Substitutions in an antibody Fv modelled against a DUF7253 domain-containing protein

The starting design is an antibody Fv set against a DUF7253 domain-containing protein, possibly one domain of it. Every structure and binding effect here is computed rather than measured, and could be mistaken.

Target sequence: MARFYGIVGFGNTVEVRPGVMEDVIVEKPYYGDVLRPARSFEQGEKVISDVTASNRISVVADDYANENVFAIRFVEWKGVLWSVSNVEEQRPRLIFRLGEVYNGPRAPAPDSGDE

Starting design: VH: QVQLQQSGPGLVKPSGTLSLTCAVSGASIEDSLSLSWVRQSPGRGLEWIGGILLLELIFYSPSLKSRVTMSVDQPKNQFSLHLTSVTAADTAVYYCAREDNDGQYWGQGTLVTVSS VL: DIQLTQSPSSLSVSVGDRVTITCRASQAIRFFLAWYQQKPGKAPKLLLYAASILESGVPSRFSGSGSGTDFTLTISSLQPEDFATYYCQHDSLVSFFGGGTKVEIK

In silico complex, binder last:
Amino acid sequence: MARFYGIVGFGNTVEVRPGVMEDVIVEKPYYGDVLRPARSFEQGEKVISDVTASNRISVVADDYANENVFAIRFVEWKGVLWSVSNVEEQRPRLIFRLGEVYNGPRAPAPDSGDE
Amino acid sequence: QVQLQQSGPGLVKPSGTLSLTCAVSGASIEDSLSLSWVRQSPGRGLEWIGGILLLELIFYSPSLKSRVTMSVDQPKNQFSLHLTSVTAADTAVYYCAREDNDGQYWGQGTLVTVSS
Amino acid sequence: DIQLTQSPSSLSVSVGDRVTITCRASQAIRFFLAWYQQKPGKAPKLLLYAASILESGVPSRFSGSGSGTDFTLTISSLQPEDFATYYCQHDSLVSFFGGGTKVEIK
């Protein structure tokens, strides 16, 4: 039974104009499981941008995810984008270790107001 | 079987503190993905009060955060809610809830009445 | 803060009817919306999460759709055990519930 469903973001830095580099983000949804952390962190209530998650997310990977493992930037969980501090391959799964809140670029919305 | 058992007084005086405890049996509280409190009143429906994520991150409803505190007692496999400076508007049925990878579990509910 | 507006607030329906309940968010919440069923004297029961994914053990007559701001719960053929109050919830780090829709026997 999968308890995780969320967006994974993959990014590559490309030259969009001579001398101008930008990140191009591809976002795709994945199913999987939320894995509890190996060790709990102590923390108090903070603003969301200051928190770090330590859990892992296991997703059922498709060909795109397997081919773009090196490009992963974030995993969406609980409505927040988390940076990925580590990726393990356990085919057919990818296991992402979550880190700090991700504040980088996102893919453009494909439809206005409805993602 | 995972069960959540609530305890705490059902009557609280105005300006006092509402205190409730939720005891988890059949599973370790350490395996929780989230622990939360929700309340329900006849005039207001369901209202999320706050939650503890991964036994690490605590978030409160913006409307209640100045008066609410939640805590975990891991040795007793319990988590608790405290709401200060209560008024009649805080009269409600209070529920605790747990989510893990196997599902969601809810306490039986506790009617707390704020009255002189 | 996210406001969730459910409509209608109540329905009078018969067994076998198709039931449609809507939930509108005050700002875009993508697919982070859950649906709950609650019967009198009982705790809420999760039906769907991520707008359209059925919780384990929930009958397939329940379905959900929508993303962004407008969401729908549909019961394709109402059964006697489906008379209840239904709530939508924006489920994120901070959560909000809709006002509820009571589904009653006609």

H: and L: mark the binder's heavy and light chains, and unprefixed residues belong to the target. Numbering is sequential along each chain, not by an antibody scheme.

The Fv sits across strands and loops. L:Phe31, L:Ala50 and L:Ile53 rest against target Tyr5, while H:Leu53 and H:Leu54 cover Trp77. H:Glu99 and L:Asp91 form salt bridges to Lys78, and H:Glu99 and L:Glu55 to Arg3. This design is the first baseline, the best so far against which a variant is compared.

When it comes to H:p.Glu99Phe, H:p.Asp100Glu, L:p.Ser56Arg and L:p.Leu93Phe, predicted binding gets worse. No reliable pose emerges. H:Glu99 in CDR-H3 pairs with Arg3 and Lys78 in the baseline, which an uncharged ring cannot do, and L:Leu93 in CDR-L3 fits against Lys78 and Val80, where phenylalanine may be too bulky. The other two positions only graze the target. No single substitution can be blamed.

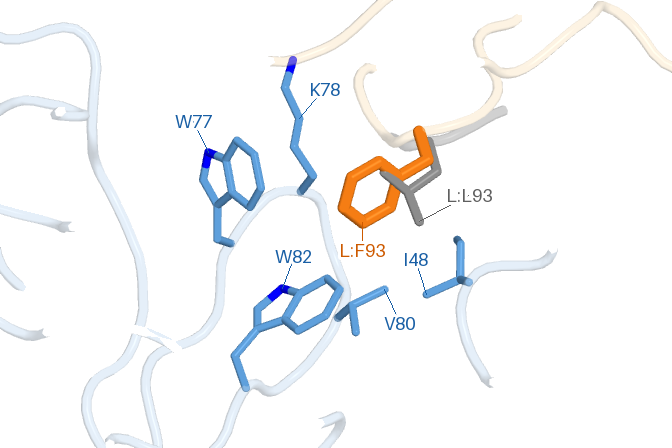
L:p.Leu93Phe near target Lys78 and Val80, with the old side chain gray, the new one orange and target residues blue. Here and below, any dashes link polar atoms that lie close in one sampled model; a bond that most other predictions lack is treated as absent in the text.

Relative to the baseline, L:p.Arg30Asn with L:p.Leu93Val leaves the predicted association about the same. Position 30 in CDR-L1 gives up a salt bridge to Glu76 but also escapes the like charge of Arg106, so the effects may cancel. The pose shifts, yet valine keeps leucine's packing and backbone hydrogen bond to Lys78, suggesting that a smaller aliphatic side chain suffices.

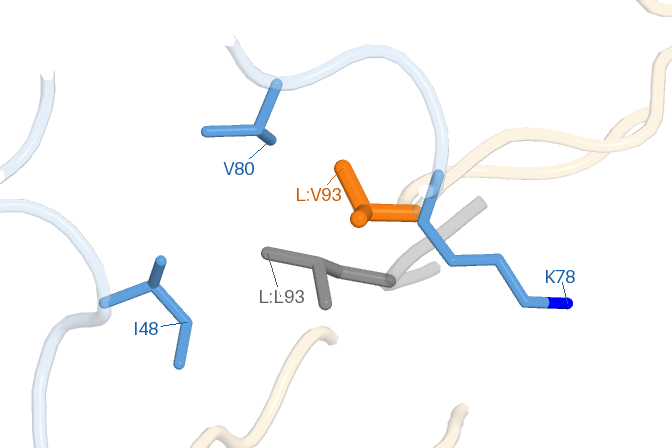
L:p.Leu93Val beside target Ile48, Lys78 and Val80.

Here H:p.Ser28Tyr, H:p.Glu56Ala, L:p.Phe32His and L:p.Ile53Arg are examined. Modelled binding is essentially unaffected. In a shifted pose, H:Tyr28 reaches Phe41 and L:His32 in CDR-L1 adds a hydrogen bond to Glu76, though it leaves Gly79. H:Ala56 cannot keep the glutamate's hydrogen bond to Ser54, and L:Arg53 retains Tyr31 but not Tyr5. Gains and losses appear to balance.

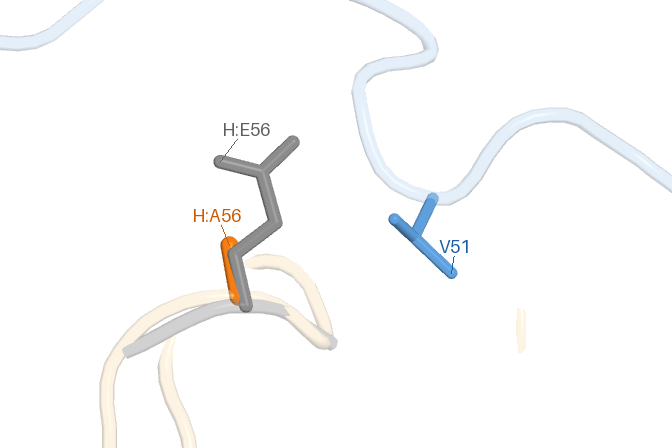
H:p.Glu56Ala near target Val51, with the old binder laid onto the new pose.

With H:p.Asn101Met and L:p.Phe31Glu, the binder's predicted hold loosens. The complex cannot be modelled with confidence. Methionine lacks the amide with which H:Asn101 in CDR-H3 bonds to the Val34 backbone, and glutamate puts a charge where L:Phe31 in CDR-L1 lies on Tyr5 and Ile7. Either mismatch could be responsible.

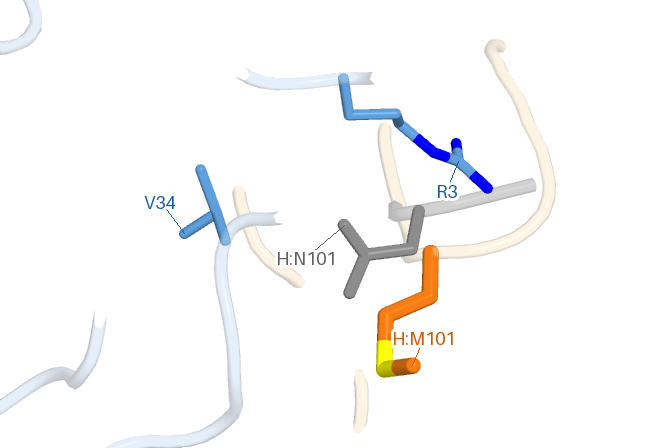
H:p.Asn101Met near target Arg3 and Val34.

The variant with H:p.Glu56Ser and L:p.Ser56Ala is expected to bind about the same. H:Ser56 in CDR-H2 loses the hydrogen bond to Ser54 and only brushes Glu42 and Lys46, while L:Ala56 settles against Met1 and H:Phe59 picks up Ile48. The bond to Ser54 again looks dispensable.

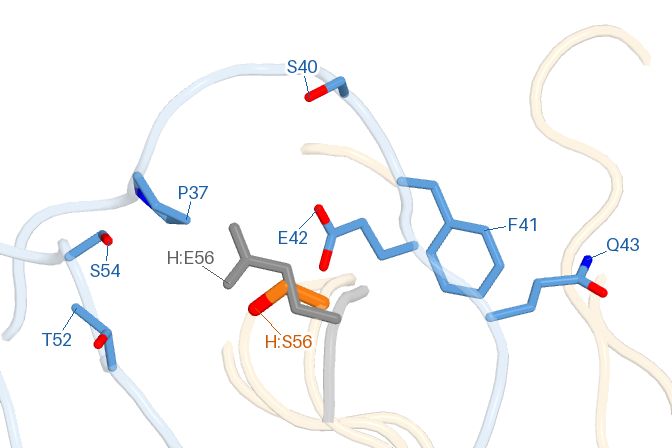
H:p.Glu56Ser among target Glu42, Thr52 and Ser54.

Turning to H:p.Leu53Trp, H:p.Glu56Met, H:p.Tyr60Arg and H:p.Glu99Asp, computed binding gets worse. The variant has no dependable placement. Tryptophan may crowd the spot where H:Leu53 in CDR-H2 meets Trp77 and Lys78. Aspartate keeps the charge of H:Glu99 but is shorter, and may fall short of Arg3 and Lys78. H:Tyr60 has no steady contact to lose, and the four effects cannot be separated.

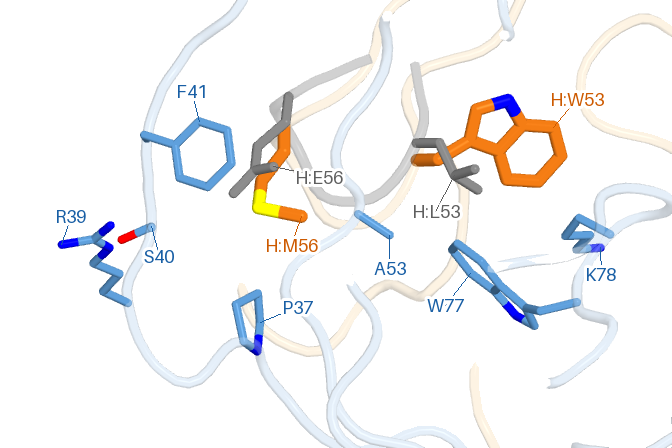
H:p.Glu56Met and H:p.Leu53Trp with target Arg39, Trp77 and Lys78.

Compared with the baseline, H:p.Ile58Pro, H:p.Asn101Ser, L:p.Phe32Gly and L:p.Ser92Tyr weaken the predicted association. The pose becomes uncertain. Glycine removes the ring lying against Glu76 and Gly79, serine may be too short to reach the Val34 backbone, and tyrosine replaces a small residue bonded to the Lys78 backbone. Proline, though away from steady contact, could distort CDR-H2.

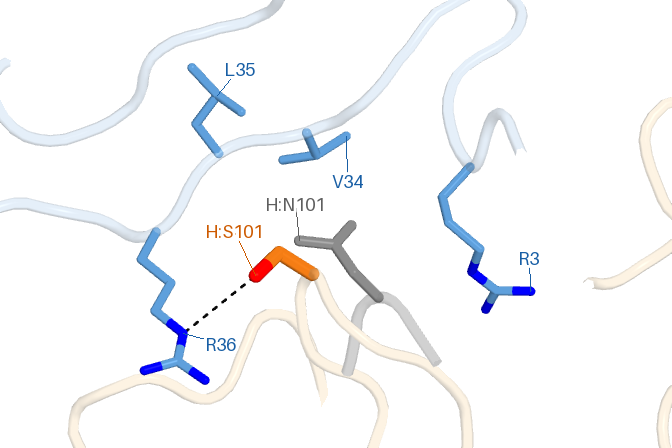
H:p.Asn101Ser near target Val34, Leu35 and Arg36.

The next variant carries H:p.Leu54Arg, H:p.Ile58Asp, H:p.Asp102Ala and L:p.Tyr49Asn. Predicted binding is about level. H:Arg54 in CDR-H2 keeps leucine's packing against Asn55 and Trp77, extends to Trp82, and hydrogen bonds to Asn55 and the backbones of Leu98 and Gly99. Its long stem apparently stands in for leucine. However, the pose shifts, framework position L:49 loses its bond to Ala2, and CDR-L3 loses its bonds to the Lys78 backbone, perhaps offsetting the gain.

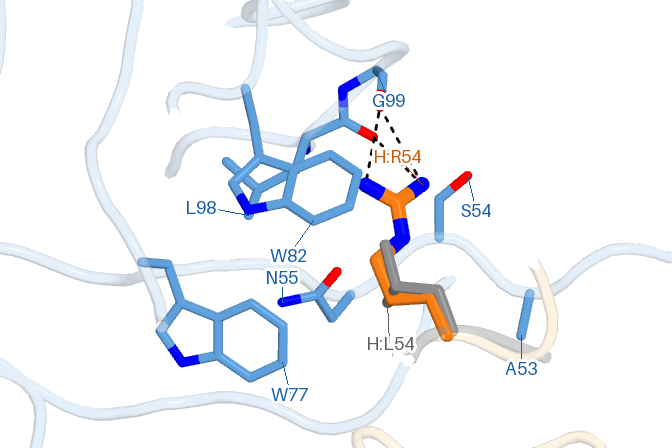
H:p.Leu54Arg with target Asn55, Trp77, Trp82, Leu98 and Gly99, the old binder laid onto the new pose.

With H:p.Ser34Leu and L:p.Phe32Tyr, the modelled hold tightens. Tyrosine keeps a ring against Glu76 and adds a hydrogen bond to it, as suits a hydroxyl beside a carboxylate. H:Leu34 in CDR-H1 makes only glancing contact with Lys78. The tyrosine offers the clearer explanation, but is not tested alone, and histidine made a similar bond without a net gain. Both substitutions enter the baseline.

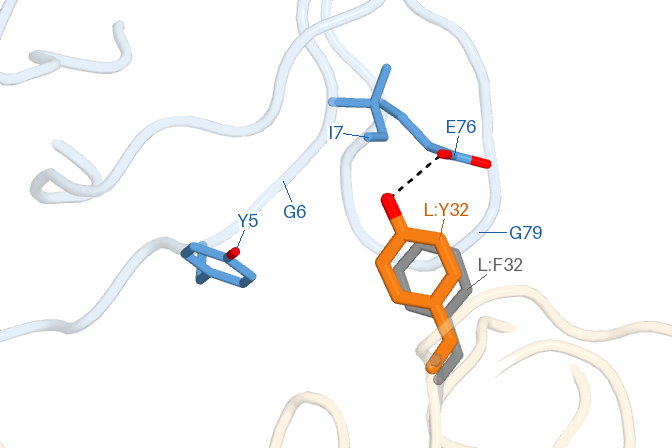
L:p.Phe32Tyr beside target Ile7, Glu76 and Gly79.

The variant combining H:p.Leu54Gly, L:p.Ile53Leu, L:p.Ser92Leu and L:p.Leu93Phe is predicted to bind far worse. It finds no convincing pose. Glycine strips away the side chain covering Pro37, Asn55 and Trp77, while two neighbouring CDR-L3 positions grow beside Lys78. L:Leu53 also changes the shape presented to Tyr5 and Tyr31. Lost packing and crowding could both contribute.

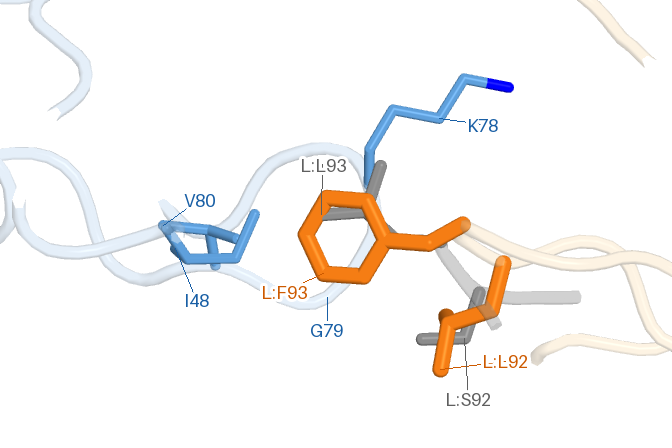
L:p.Leu93Phe and L:p.Ser92Leu near target Lys78, Gly79 and Val80.

As for H:p.Glu56His with L:p.Tyr32Lys, predicted binding stays about where it was. H:Glu56 pairs with Arg39 in this baseline, and histidine drops that contact. L:Lys32 trades the ring and its hydrogen bond for a salt bridge to Glu76, so a positive charge seems a workable partner too. The pose shifts, bringing CDR-H2 onto Trp82 and taking L:Leu93 off Lys78.

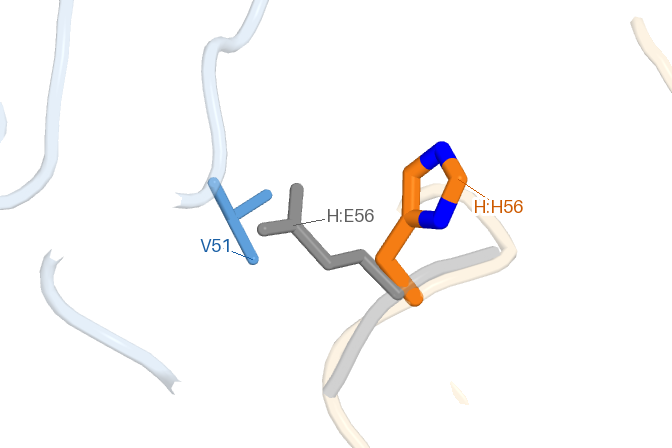
H:p.Glu56His near target Val51, with the old binder laid onto the new pose.

Relative to the baseline, H:p.Glu99Lys with L:p.Glu55Met greatly weakens the computed association. No trustworthy complex results. H:Glu99 now only skims Arg3 and Lys78, but lysine would bring a positive charge close to both. Methionine in CDR-L2 also removes a salt bridge to Arg3. Electrostatic mismatch is the likely cause.

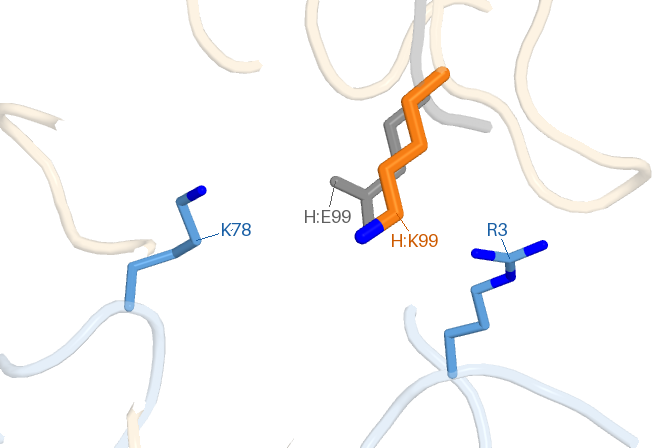
H:p.Glu99Lys near target Arg3 and Lys78.

Here H:p.Glu99Lys is examined with H:p.Ile52Leu. Predicted binding is sharply diminished. The pose is again unresolved. H:Ile52 in CDR-H2 has no steady target contact and its replacement is conservative, so the charge reversal shared with the previous variant is the stronger suspect. Even a lightly contacting residue may need the appropriate charge.

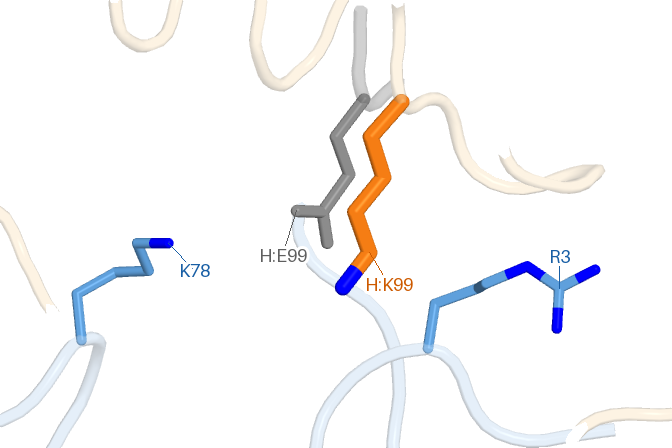
H:p.Glu99Lys shown with target Arg3 and Lys78.

With H:p.Asp102Asn and L:p.Arg30Lys, the predicted hold is little changed. L:Arg30 pairs with Glu27 in this baseline, whereas lysine pairs with Glu76, and both sit near Arg106. One salt bridge effectively replaces another. Position 102 in CDR-H3 stays marginal, with asparagine grazing Met1, Ala2 and Arg36.

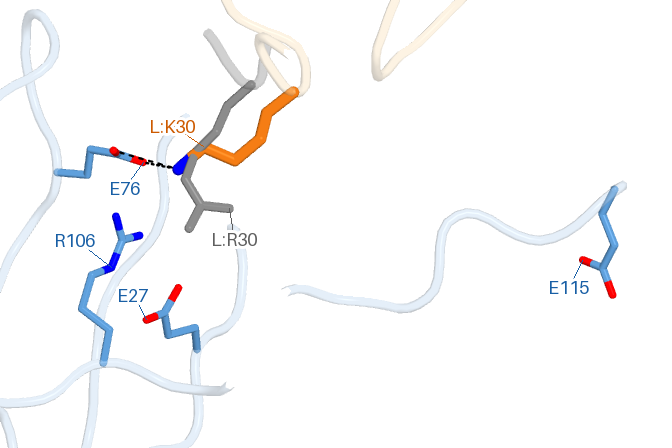
L:p.Arg30Lys among target Glu27, Glu76 and Arg106.

The variant with H:p.Asp102Glu and H:p.Gln104Glu is expected to bind better. Neither CDR-H3 glutamate touches the target steadily, so direct contacts do not explain the gain. Elsewhere, L:Phe31 reaches Pro29, and L:Tyr32 meets Gly6 and bonds to the Ile7 backbone, while L:Leu93 leaves Val80. The effect may be indirect. Both substitutions are carried forward.

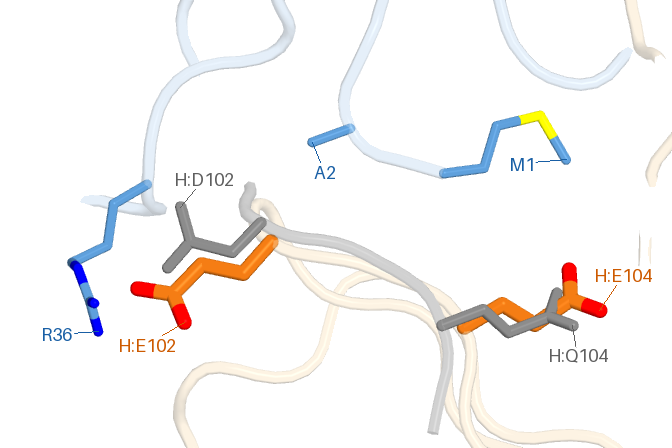
H:p.Asp102Glu and H:p.Gln104Glu with target Met1, Ala2 and Arg36.

When it comes to H:p.Glu102Asp, L:p.Ile53Arg, L:p.Glu55Gln and L:p.Val94Pro, modelled binding gets better. In a shifted pose, the restored H:Asp102 forms a salt bridge to Arg36, H:Leu54 and H:Leu57 reach Trp82, and H:Asn101 gains a backbone bond to Ala2. L:Arg53 in CDR-L2 lies against Tyr5 and Tyr31 as isoleucine did, and positions L:55 and L:94 have no steady contact before or after. Since both Asp102 and Arg53 of the binder appeared earlier without such a gain, the combination may matter. All four substitutions join the baseline.

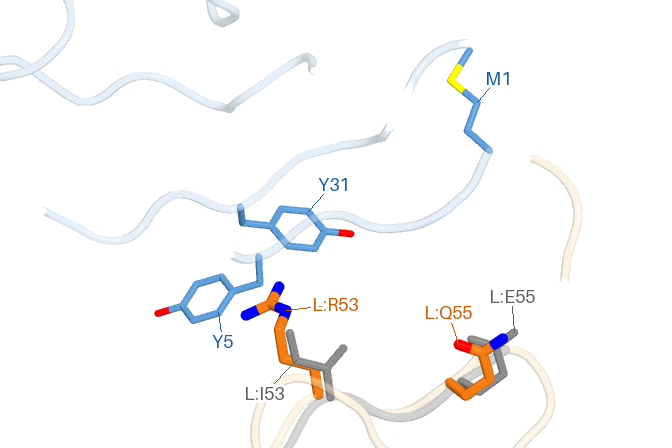
L:p.Ile53Arg and L:p.Glu55Gln with target Met1, Tyr5 and Tyr31.

Against this baseline, L:p.Tyr32Ser with L:p.Tyr49Gly weakens the predicted association. Serine loses the tyrosine's contacts with Gly6, Ile7 and Glu76, suggesting that a hydroxyl is of little use without the ring's reach. Glycine gives up packing against Arg3, and the salt bridge from L:Asp91 to Lys78 also disappears. Asparagine was tolerated at L:49 in an earlier pose, which tentatively points toward position 32.

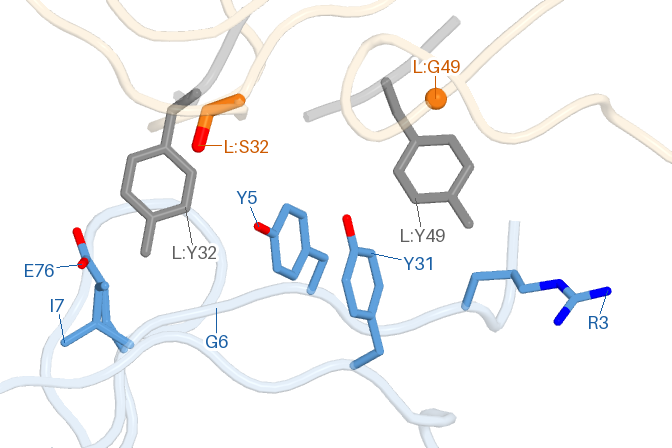
L:p.Tyr32Ser and L:p.Tyr49Gly with target Arg3, Gly6, Ile7 and Glu76.

Here H:p.Leu54Ala and L:p.Arg30Leu are examined. Computed binding is diminished. Alanine no longer reaches Asn55, Trp77 or Trp82. L:Leu30 exchanges the Glu27 salt bridge for packing against Ile7 and removes the like charge near Arg106. Because uncharged asparagine was tolerated there, the missing bulk at H:54 is the likelier cause, though it is not isolated.

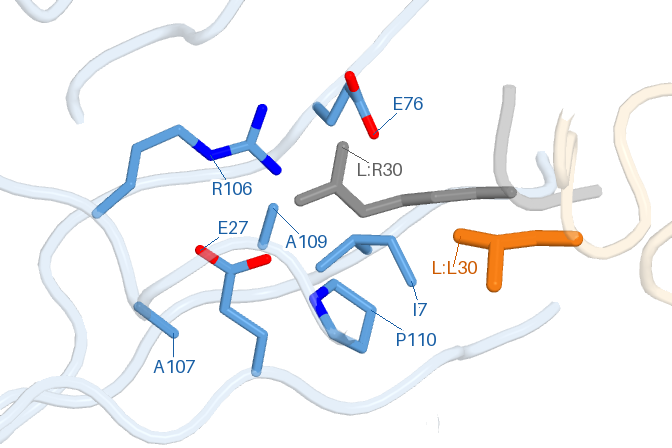
L:p.Arg30Leu near target Ile7, Glu27 and Arg106.

The best design overall carries H:p.Ser34Leu, H:p.Gln104Glu, L:p.Phe32Tyr, L:p.Ile53Arg, L:p.Glu55Gln and L:p.Val94Pro, with H:102 back at aspartate. It is predicted to bind far better than the start, and its modelled interface is moderately confident.

Final design: VH: QVQLQQSGPGLVKPSGTLSLTCAVSGASIEDSLLLSWVRQSPGRGLEWIGGILLLELIFYSPSLKSRVTMSVDQPKNQFSLHLTSVTAADTAVYYCAREDNDGEYWGQGTLVTVSS VL: DIQLTQSPSSLSVSVGDRVTITCRASQAIRFYLAWYQQKPGKAPKLLLYAASRLQSGVPSRFSGSGSGTDFTLTISSLQPEDFATYYCQHDSLPSFFGGGTKVEIK

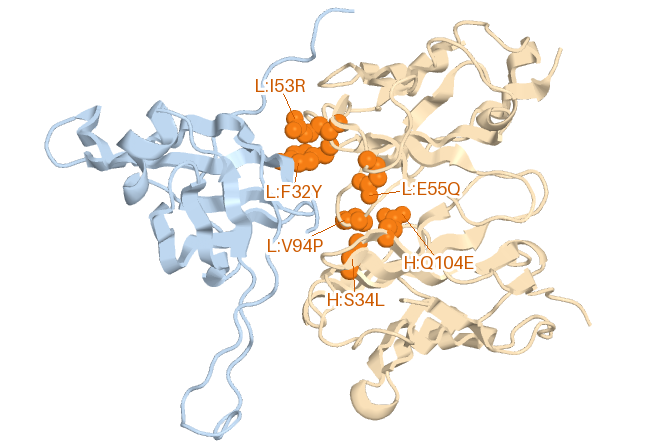
The final complex, with the target pale blue, the binder pale orange and side chains that differ from the start as orange spheres.

The predictions favor a binder that covers two aromatic patches on this target. Trp77 and Trp82 take leucines at H:53, H:54 and H:57, with arginine tolerated at H:54. The strand from Tyr5 to Ile7 takes the rings of L:Phe31 and L:Tyr32, with isoleucine or arginine at L:53 against Tyr5 and Tyr31. Position L:32 appears to need enough length to reach Glu76, preferably with a hydrogen bond donor. Acidic side chains suit the basic residues, with H:Glu99 and L:Asp91 at Lys78 and H:Asp102 at Arg36, while H:Asn101 bonds to the backbone around Val34. Leucine or valine fits at L:93, and H:56 accepts several replacements.

The predictions most clearly disfavor lysine at H:99. They also argue against very small residues at H:54 and L:32, bulky ones at L:92, phenylalanine at L:93, glutamate at L:31, and replacing H:Asn101. Because every variant combines substitutions, these preferences remain inferences.